The starting design was a nanobody modelled against an exo-alpha-sialidase from a Chloroflexota bacterium, or possibly a single domain of that enzyme. It sat across several strands and their neighbouring loops, using all three CDRs and part of its framework. All structures and binding effects described here were computed, and none is an experimental result.

Target sequence: MRFGTTYFVTAYGTTPDGGRGYVFRSSDGGATWGYAAGIPDAALSVAFVTASRWLQVIVPGQSLETTGAGKTWHLDASDYSQAAPITPEVVFGDASTGYATVRGSIQRTEDGGAHWIMIHTPGVSQPG

Starting nanobody: QVKLEESGGGLVQAGRSLRLSCAASEHTSNIDYMGWFRQAPGKERESVAVILWSNGSTSYADSVKGRFTISRDNAKKTLYLQMNSLKPEDTAVYYCAANYYGKGAFNSWGQGTQVTVSS

The predicted pose of the binder on its target:
């Protein structure tokens, strides 16, 4: 993920007690990289909403949020819901607009992840 | 896989309290977060309360804020729901759910315990 010359990548590793996720940051256009933060849920993708605001969508009805670039995380309510028992892929195009996809379902937010609407997808009738 | 077993449900008069417990057993992964969910007849399942295991951060449905308290015993891997000032609209099957590493959001569910609140 890129914000001007600031880049973020996620990396995942395994430990005896399960998986771990990490965020690395470059502030010089990818020339050098440093550890930024741990990820609260290694099974979920990290949506980088801004350079400092990151989100993991928990199904149903919750989000894990940081506003301090991973220094601390807290739970927020959201209305995101899906029927599939697998994690959604979540991406933001700007600070407000993002998409969550799982199998044949697409949902959109326009308020930074608090409220989500189902986008109708042809040929798929699974509730999201 | 984490096995989850709910207990503490039953029939109770409105205005009274119940305490639900959920024991987590038989697992090979750490727990990231756990929650309580409920489903009333003819309604969709809804989130009641969720707790982030690492720092104790909580989130509650608006309909239960101030009345219900989620808590955990980290050593026993046990989740609790203290339900005070119960109302007939709290009548539902209550489910415990957990996430643990590498398995997806709320990837383990209990079988549910019935809570019935009479007026």
């Amino acid at each position: 993920m890129r914000f001007g010359t600031t880049y973020f990548v996620t990396a995942y590793g395994t430990t005896p007690d399960g998986g771990r996720g990490y965020v690395f940051r470059s502030s010089d256009g990818g020339a050098t990289w440093g550890y930024a933060a741990g990820i609260p849920d290694a099974a979920l993708s990290v949506a980088f909403v801004t350079a400092s605001r990151w989100l993991q969508v928990i199904v149903p009805g919750q989000s894990l949020e940081t506003t301090g670039a991973g220094k601390t995380w807290h739970l927020d309510a959201s209305d995101y819901s899906q029927a599939a028992p697998i994690t959604p892929e979540v991406v933001f195009g700007d600070a407000s607009t993002g998409y969550a996809t799982v199998r044949g379902s697409i949902q959109r937010t326009e308020d930074g992840g608090a409220h989500w609407i189902m986008i109708h997808t042809p040929g798929v009738s699974q509730p999201g | 896989q984490v096995k989850l077993e709910e207990s503490g449900g039953g029939l109770v008069q409105a205005g009274r309290s119940l305490r639900l417990s959920c024991a987590a057993s038989e697992h090979t992964s750490n727990i990231d977060y756990m929650g309580w969910f409920r489903q009333a007849p003819g309604k969709e399942r809804e989130s009641v309360a969720v707790i982030l295991w690492s720092n104790g951060s909580t989130s509650y449905a608006d309909s239960v804020k101030g009345r219900f308290t989620i808590s955990r015993d980290n050593a026993k891997k046990t989740l609790y729901l203290q339900m005070n000032s119960l109302k007939p609209e709290d009548t539902a099957v209550y489910y415990c759910a957990a996430n643990y590493y590498g398995k997806g959001a709320f990837n383990s569910w209990g079988q549910g315990t019935q809570v019935t609140v009479s007026s």

Residues were numbered sequentially along each chain, without an antibody numbering scheme. CDR1 and CDR3 met around the target's loop residue D41, which was hydrogen-bonded to the binder's Y33 and N99. CDR2 ran along the target from W73 to L75. In the framework, F37 rested against target P60 and S47 hydrogen-bonded to target Q62, while F106 of CDR3 lay against target I58 and P60. Each variant was compared with its parent, the best design up to that point.

The first variant, L52I, altered a CDR2 leucine that lay against L64 and L75 on the target's strands. It gave a predicted loss and was not carried forward. The variant could not be placed reliably on the target, so its contacts were unknown. Isoleucine is as hydrophobic as leucine but branches closer to the backbone, which suggested that shape mattered at this site.

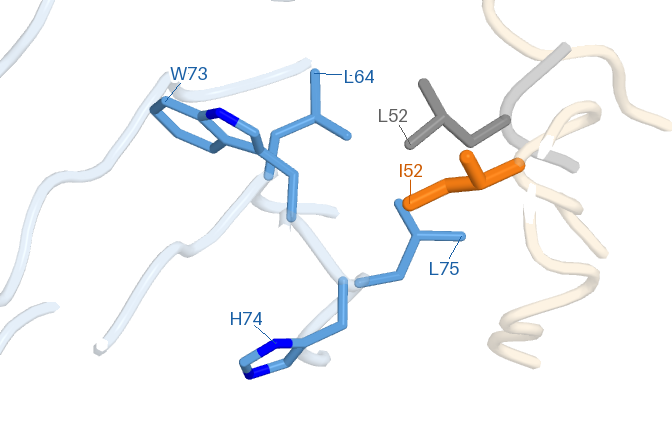
L52I is shown beside target L64, W73, H74 and L75, with the old side chain in gray, the new one in orange and target residues in blue. Each close-up shows one of several predicted models, with close polar atoms joined by dashes; the discussion ignores those that don't recur across predictions.

A105G removed a CDR3 methyl group that touched target I58 and V59. Predicted binding was essentially unchanged, and the parent was retained. The backbone of G105 formed a hydrogen bond to target D41, which may have just offset the small nonpolar contact given up.

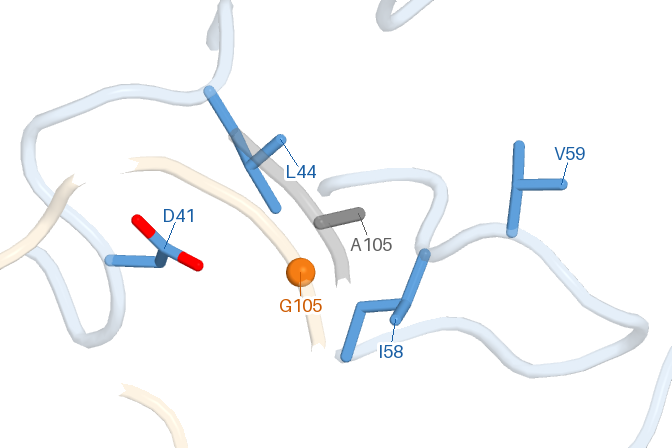
A105G is shown with target D41, L44, I58 and V59.

Y33F and N55G were introduced together. In CDR1, Y33 had hydrogen-bonded to target D41 and pressed against D41, I58 and L64, while N55 in CDR2 had bonded to the backbone of target W73. The result was a large predicted loss, and both were discarded. No dependable binding geometry emerged. Each mutation removed a side-chain group capable of hydrogen bonding, but this variant could not separate their effects.

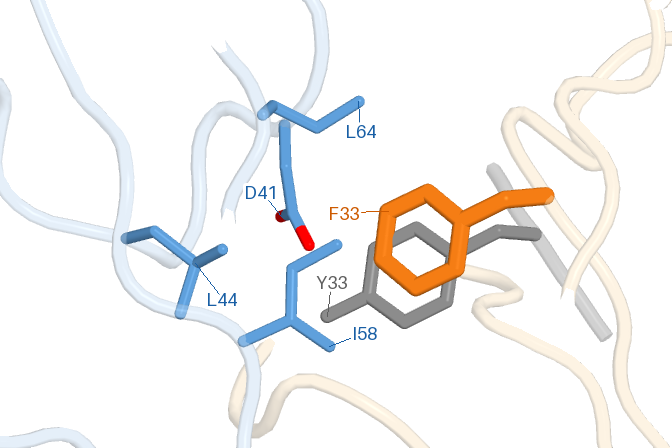
Y33F is shown with target D41, L44, I58 and L64.

N99R replaced the CDR3 asparagine that hydrogen-bonded to target D41. A predicted loss followed, so N99 stayed. The position of the variant on the target was uncertain. Although arginine can pair with aspartate, its long side chain may not have fitted where a short amide already reached its partner.

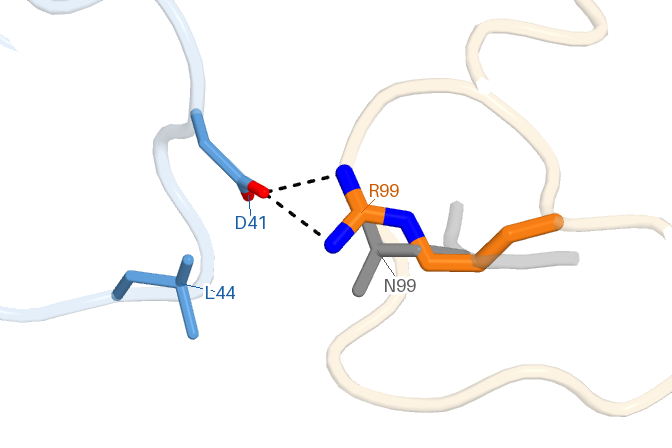
N99R is shown with target D41 and L44.

In CDR2, S57 lay against target H74 and hydrogen-bonded to the backbone of target L75. Mutating it, S57I, caused a large predicted loss and was rejected. The modelling did not settle on a credible complex. Isoleucine has no hydroxyl and is much bulkier than serine, so it probably could neither bond to the strand's backbone nor sit as close to it.

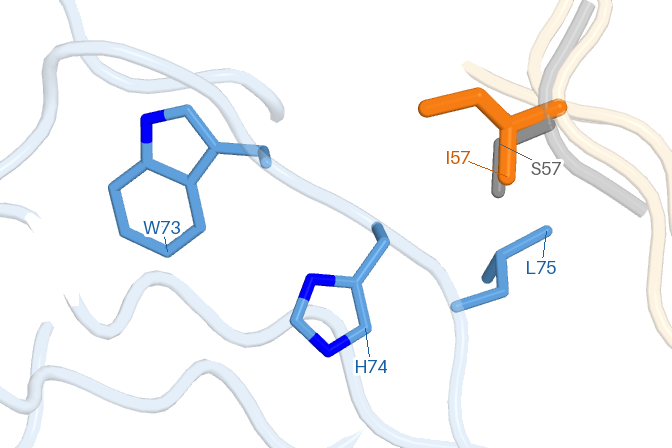
S57I is shown with target W73, H74 and L75, with the variant superimposed on the parent's pose.

Y33H put a smaller, polar ring in place of the tyrosine that contacted target D41, I58 and L64. The predicted loss was large, and the parent was unchanged. No trustworthy arrangement was obtained. Histidine can donate a hydrogen bond, but it is shorter and less hydrophobic than tyrosine and may have been unable to reach the aspartate while covering the nonpolar residues.

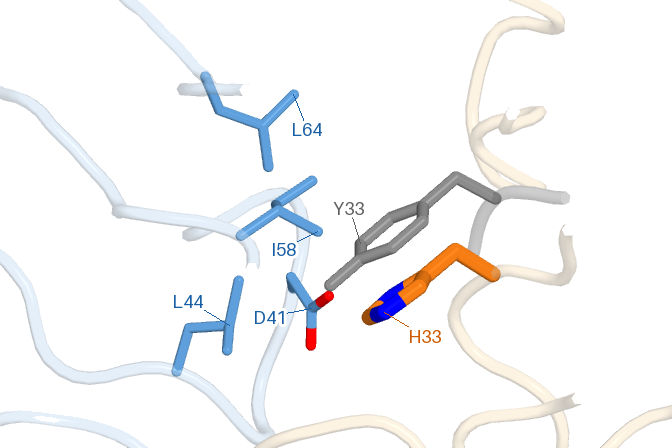
Y33H is shown with target D41, L44, I58 and L64.

Another variant combined N30Y in CDR1 with S59H in CDR2. N30 had rested against target D17, and S59 had hydrogen-bonded to target Q62. The pair produced a predicted loss, and neither was kept. Its binding mode was unresolved. Both mutations put rings in place of small polar side chains, and the cost could not be assigned to either one.

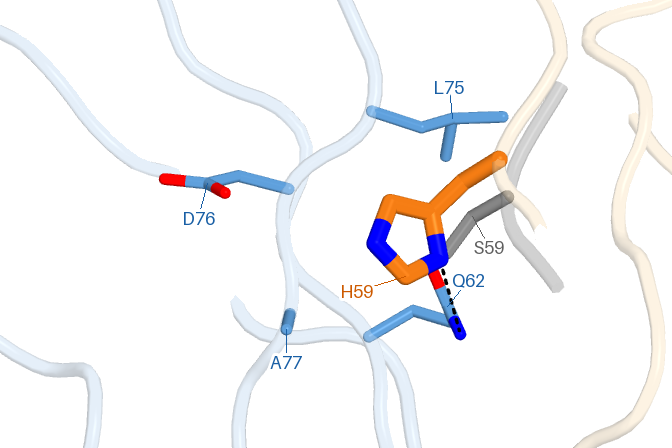
S59H is shown with target Q62, L75, D76 and A77.

D32I changed a CDR1 aspartate that sat close to the like-charged D41 of the target. This brought a predicted gain, and the variant became the parent. I32 lay against target P40 and D41. The likely benefit was twofold: repulsion between the carboxylates was removed, and a nonpolar side chain now met the proline ring.

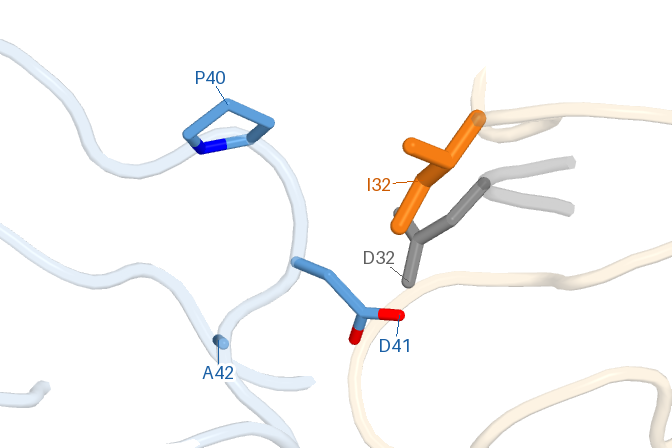
D32I is shown with target P40, D41 and A42.

A105V enlarged the CDR3 alanine, which in the new parent only grazed target I58 and V59. There was no appreciable change in predicted binding, and the mutation was not adopted. V105 made only marginal contact with target P85, so the added bulk apparently found no pocket to fill.

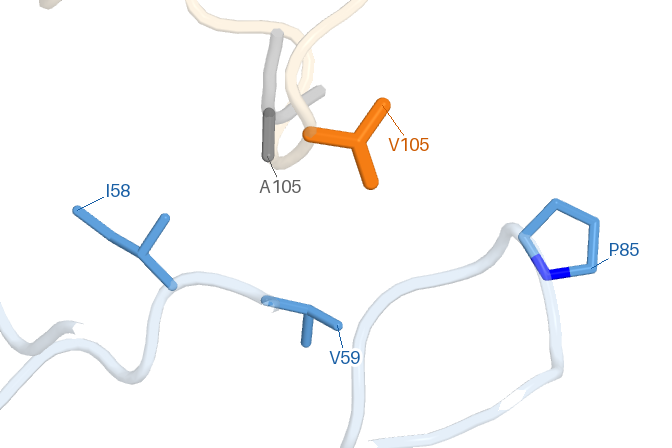
A105V is shown with target I58, V59 and P85.

Y33R placed a positive charge at the position where tyrosine bonded to target D41 and covered I58 and L64. It was set aside after a predicted loss. R33 kept contact with target I58 but formed no salt bridge to D41 and no longer met L64. A flexible charged chain seemed a poor substitute for a rigid ring that held its hydroxyl in place.

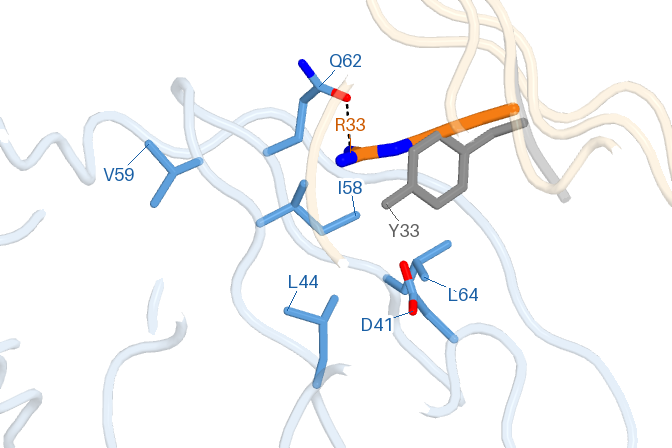
Y33R is shown with target D41, L44, I58, V59, Q62 and L64.

Y101G and A105G were then combined in CDR3. Y101 had only brushed target D17, G18, G19 and P40, and A105 was similarly loose against target I58 and V59. Together they yielded a predicted gain, and both passed into the next parent. G101 formed a main-chain hydrogen bond with the backbone of target G19, and the binder's G102 did likewise with target A42. The backbones of G104 and G105 both bonded to target D41. Shedding side chains that did little probably let the loop approach closely and bind through its main chain. A105G alone had been neutral in the starting design, but Y101G was not tested alone, so the gain could be credited only to the pair.

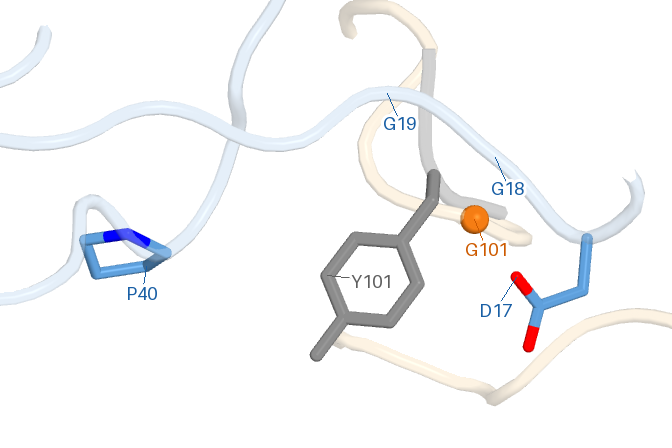
Y101G is shown with target D17, G18, G19 and P40.

S59L replaced the CDR2 serine that hydrogen-bonded to target Q62 and touched target L75. The outcome was a predicted gain, and this variant took over as the parent. L59 gave up the hydrogen bond and lay against D76 and A77, farther along the target strand. The added nonpolar contact probably outweighed a polar bond for which water could compete. The earlier loss with histidine here had involved a different side chain and a second mutation, so it had not shown that serine was required.

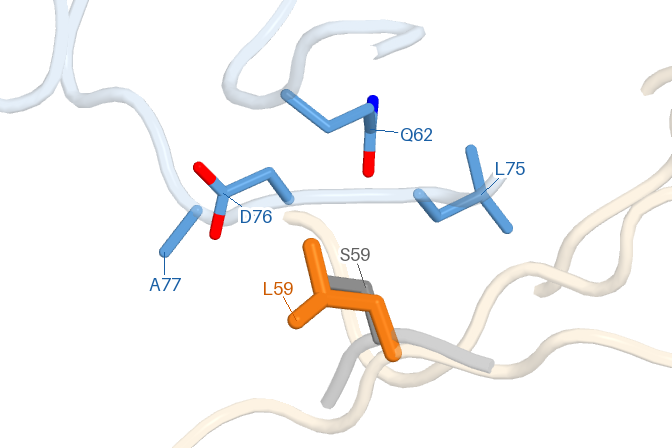
S59L is shown with target Q62, L75, D76 and A77.

The reversion I32D was paired with Y100L in CDR3. I32 had rested on target P40, whereas Y100 had no persistent contact with the target. The combination registered a predicted loss and was dropped. D32 made only slight contact with P40, L100 remained unengaged, and the backbone bond between the binder's G102 and target A42 disappeared. The loss agreed with the earlier preference for isoleucine at position 32, although an effect of Y100L on the shape of CDR3 could not be excluded.

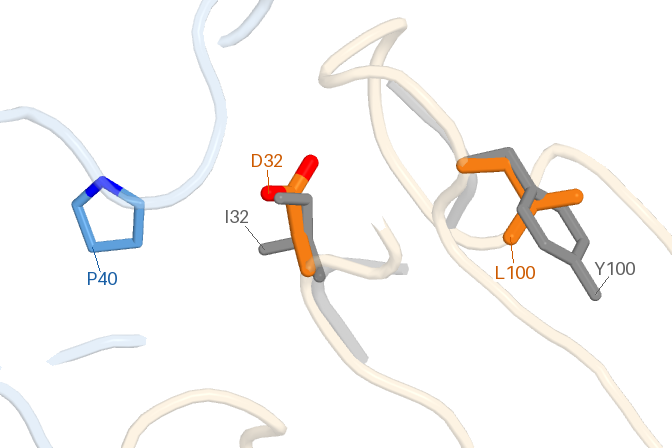
I32D and Y100L are shown with target P40.

G104S added a side chain to a CDR3 glycine whose backbone bonded to target D41. A predicted loss resulted, and glycine was retained. S104 lacked that bond and only skimmed target A43, L44 and T87. The backbone bonds from G101 to target G19 and from G102 to target A42 were also lost, as was the packing of Y33 against D41. Even a small side chain appeared to displace the loop, either by crowding or by restricting its backbone angles.

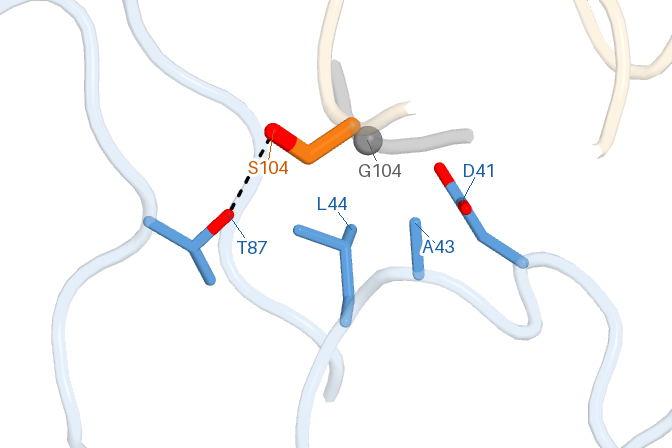
G104S is shown with target D41, A43, L44 and T87.

G105A restored the original alanine at the adjacent position, where the glycine backbone also bonded to target D41. This gave a predicted loss and was not kept. A105 made only faint contact with target V59, and G101 and G102 lost their backbone bonds to target G19, A42 and A43. Glycine, alanine and valine had made little difference here while Y101 was present. The value of G105 therefore seemed to depend on the close approach of the loop that G101 permitted.

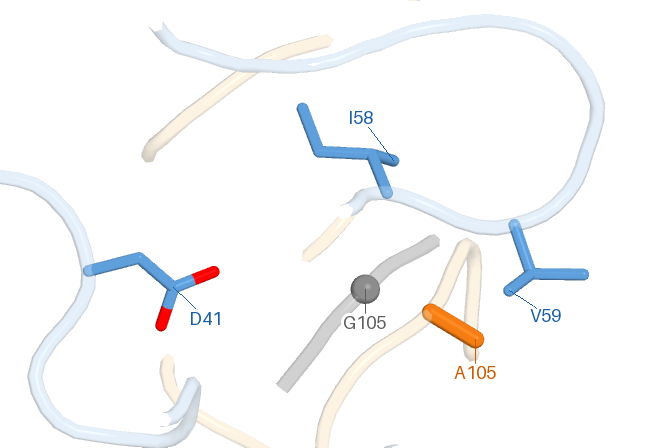
G105A is shown with target D41, I58 and V59.

Y33W was tested with L52E. Y33 still engaged target D41, I58 and L64, and L52 lay against target L64, W73 and L75. The double mutation led to a large predicted loss and was abandoned. It could not be positioned with any certainty. Tryptophan may have been too large for the tyrosine site, and glutamate would have put a charge against a hydrophobic patch, but their separate contributions were unknown.

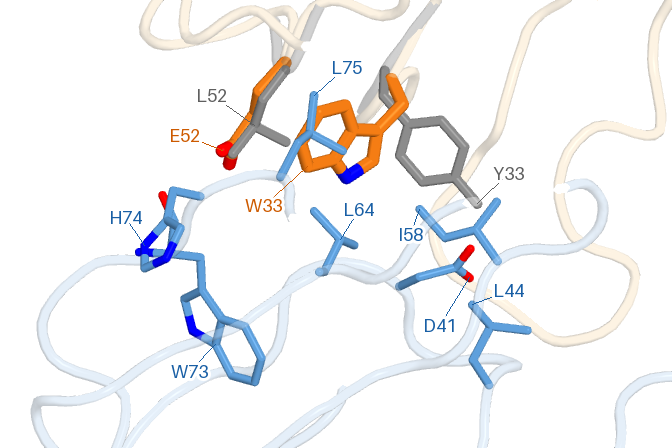
Y33W and L52E are shown with target D41, L44, I58, L64, W73, H74 and L75, with the variant superimposed on the parent's pose.

Y33F was next made on its own, removing only the hydroxyl from the tyrosine that bonded to target D41 and lay against I58 and L64. The predicted loss was large, and the parent stood. F33 still covered target I58 and L64 but no longer engaged D41. Elsewhere, L59 gained contact with target Q62, and G101 lost its backbone bond to target G19. Because the ring kept its hydrophobic partners, the hydroxyl's bond to D41 was the most likely missing element.

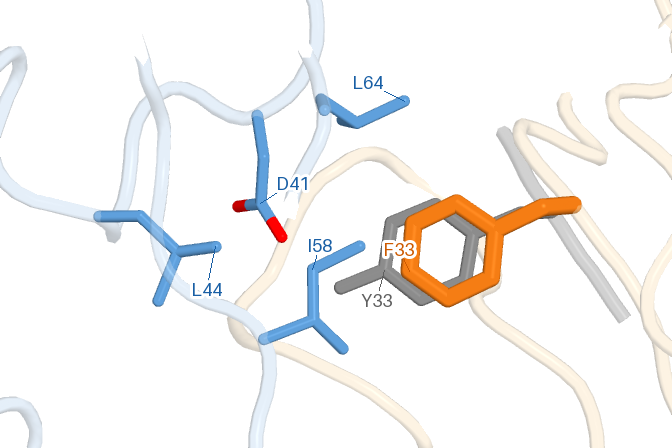
Y33F is shown with target D41, L44, I58 and L64.

T58F enlarged a CDR2 threonine that was only marginally in contact with target L75. Neither a gain nor a loss was predicted, and the parent was kept. F58 was equally peripheral to L75, so the ring apparently had little to bind. L59 again picked up target Q62 and G101 again lost its bond to target G19, which suggested that these two shifts alone did not explain the cost of Y33F.

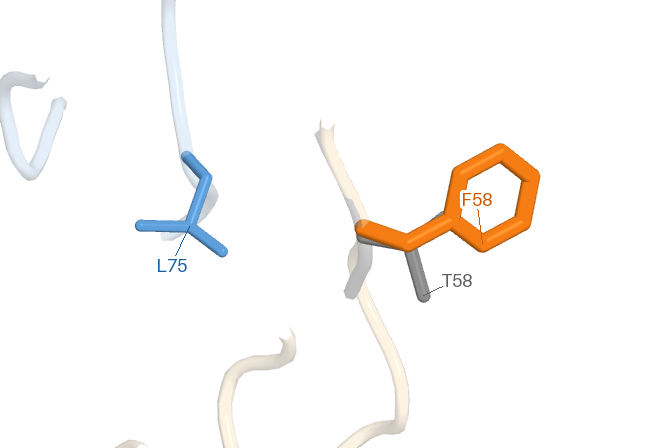
T58F is shown with target L75.

The best design overall was the parent established by S59L, which carried D32I, S59L, Y101G and A105G. It showed a large predicted gain over the starting design, and its interface was modelled with moderate confidence.

Final nanobody: QVKLEESGGGLVQAGRSLRLSCAASEHTSNIIYMGWFRQAPGKERESVAVILWSNGSTLYADSVKGRFTISRDNAKKTLYLQMNSLKPEDTAVYYCAANYGGKGGFNSWGQGTQVTVSS

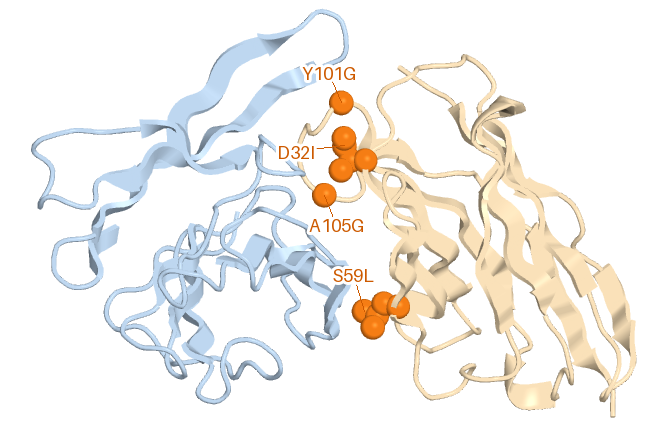
The whole final complex is shown with the target in pale blue, the binder in pale orange and the side chains that differ from the start as orange spheres.

Taken together, the predictions favored a binder that surrounded target D41 with neutral hydrogen-bond donors. Tyrosine at binder position 33 was central, bonding to D41 while covering target I58 and L64, and every replacement tried gave a predicted loss. Asparagine at 99 supplied another bond to D41, and nonpolar isoleucine at 32 suited the adjacent target P40. In CDR3, glycines at 101, 102, 104 and 105 allowed the backbone to bond to target G19, D41, A42 and A43.

In CDR2, the predictions favored leucine at 52 against target L64, W73 and L75, a small serine at 57 bonded to the backbone of L75, and leucine at 59 against target D76 and A77. The binder's N55 also bonded to the target backbone but was never mutated alone, and the contacts of F37, S47, V50 and F106 went untested. Position 58 tolerated extra bulk without benefit. The features to avoid were a negative charge at 32, arginine at 33 or 99, loss of the Y33 hydroxyl, isoleucine at 52 or 57, and side chains at 104 or 105 once CDR3 lay close against the target.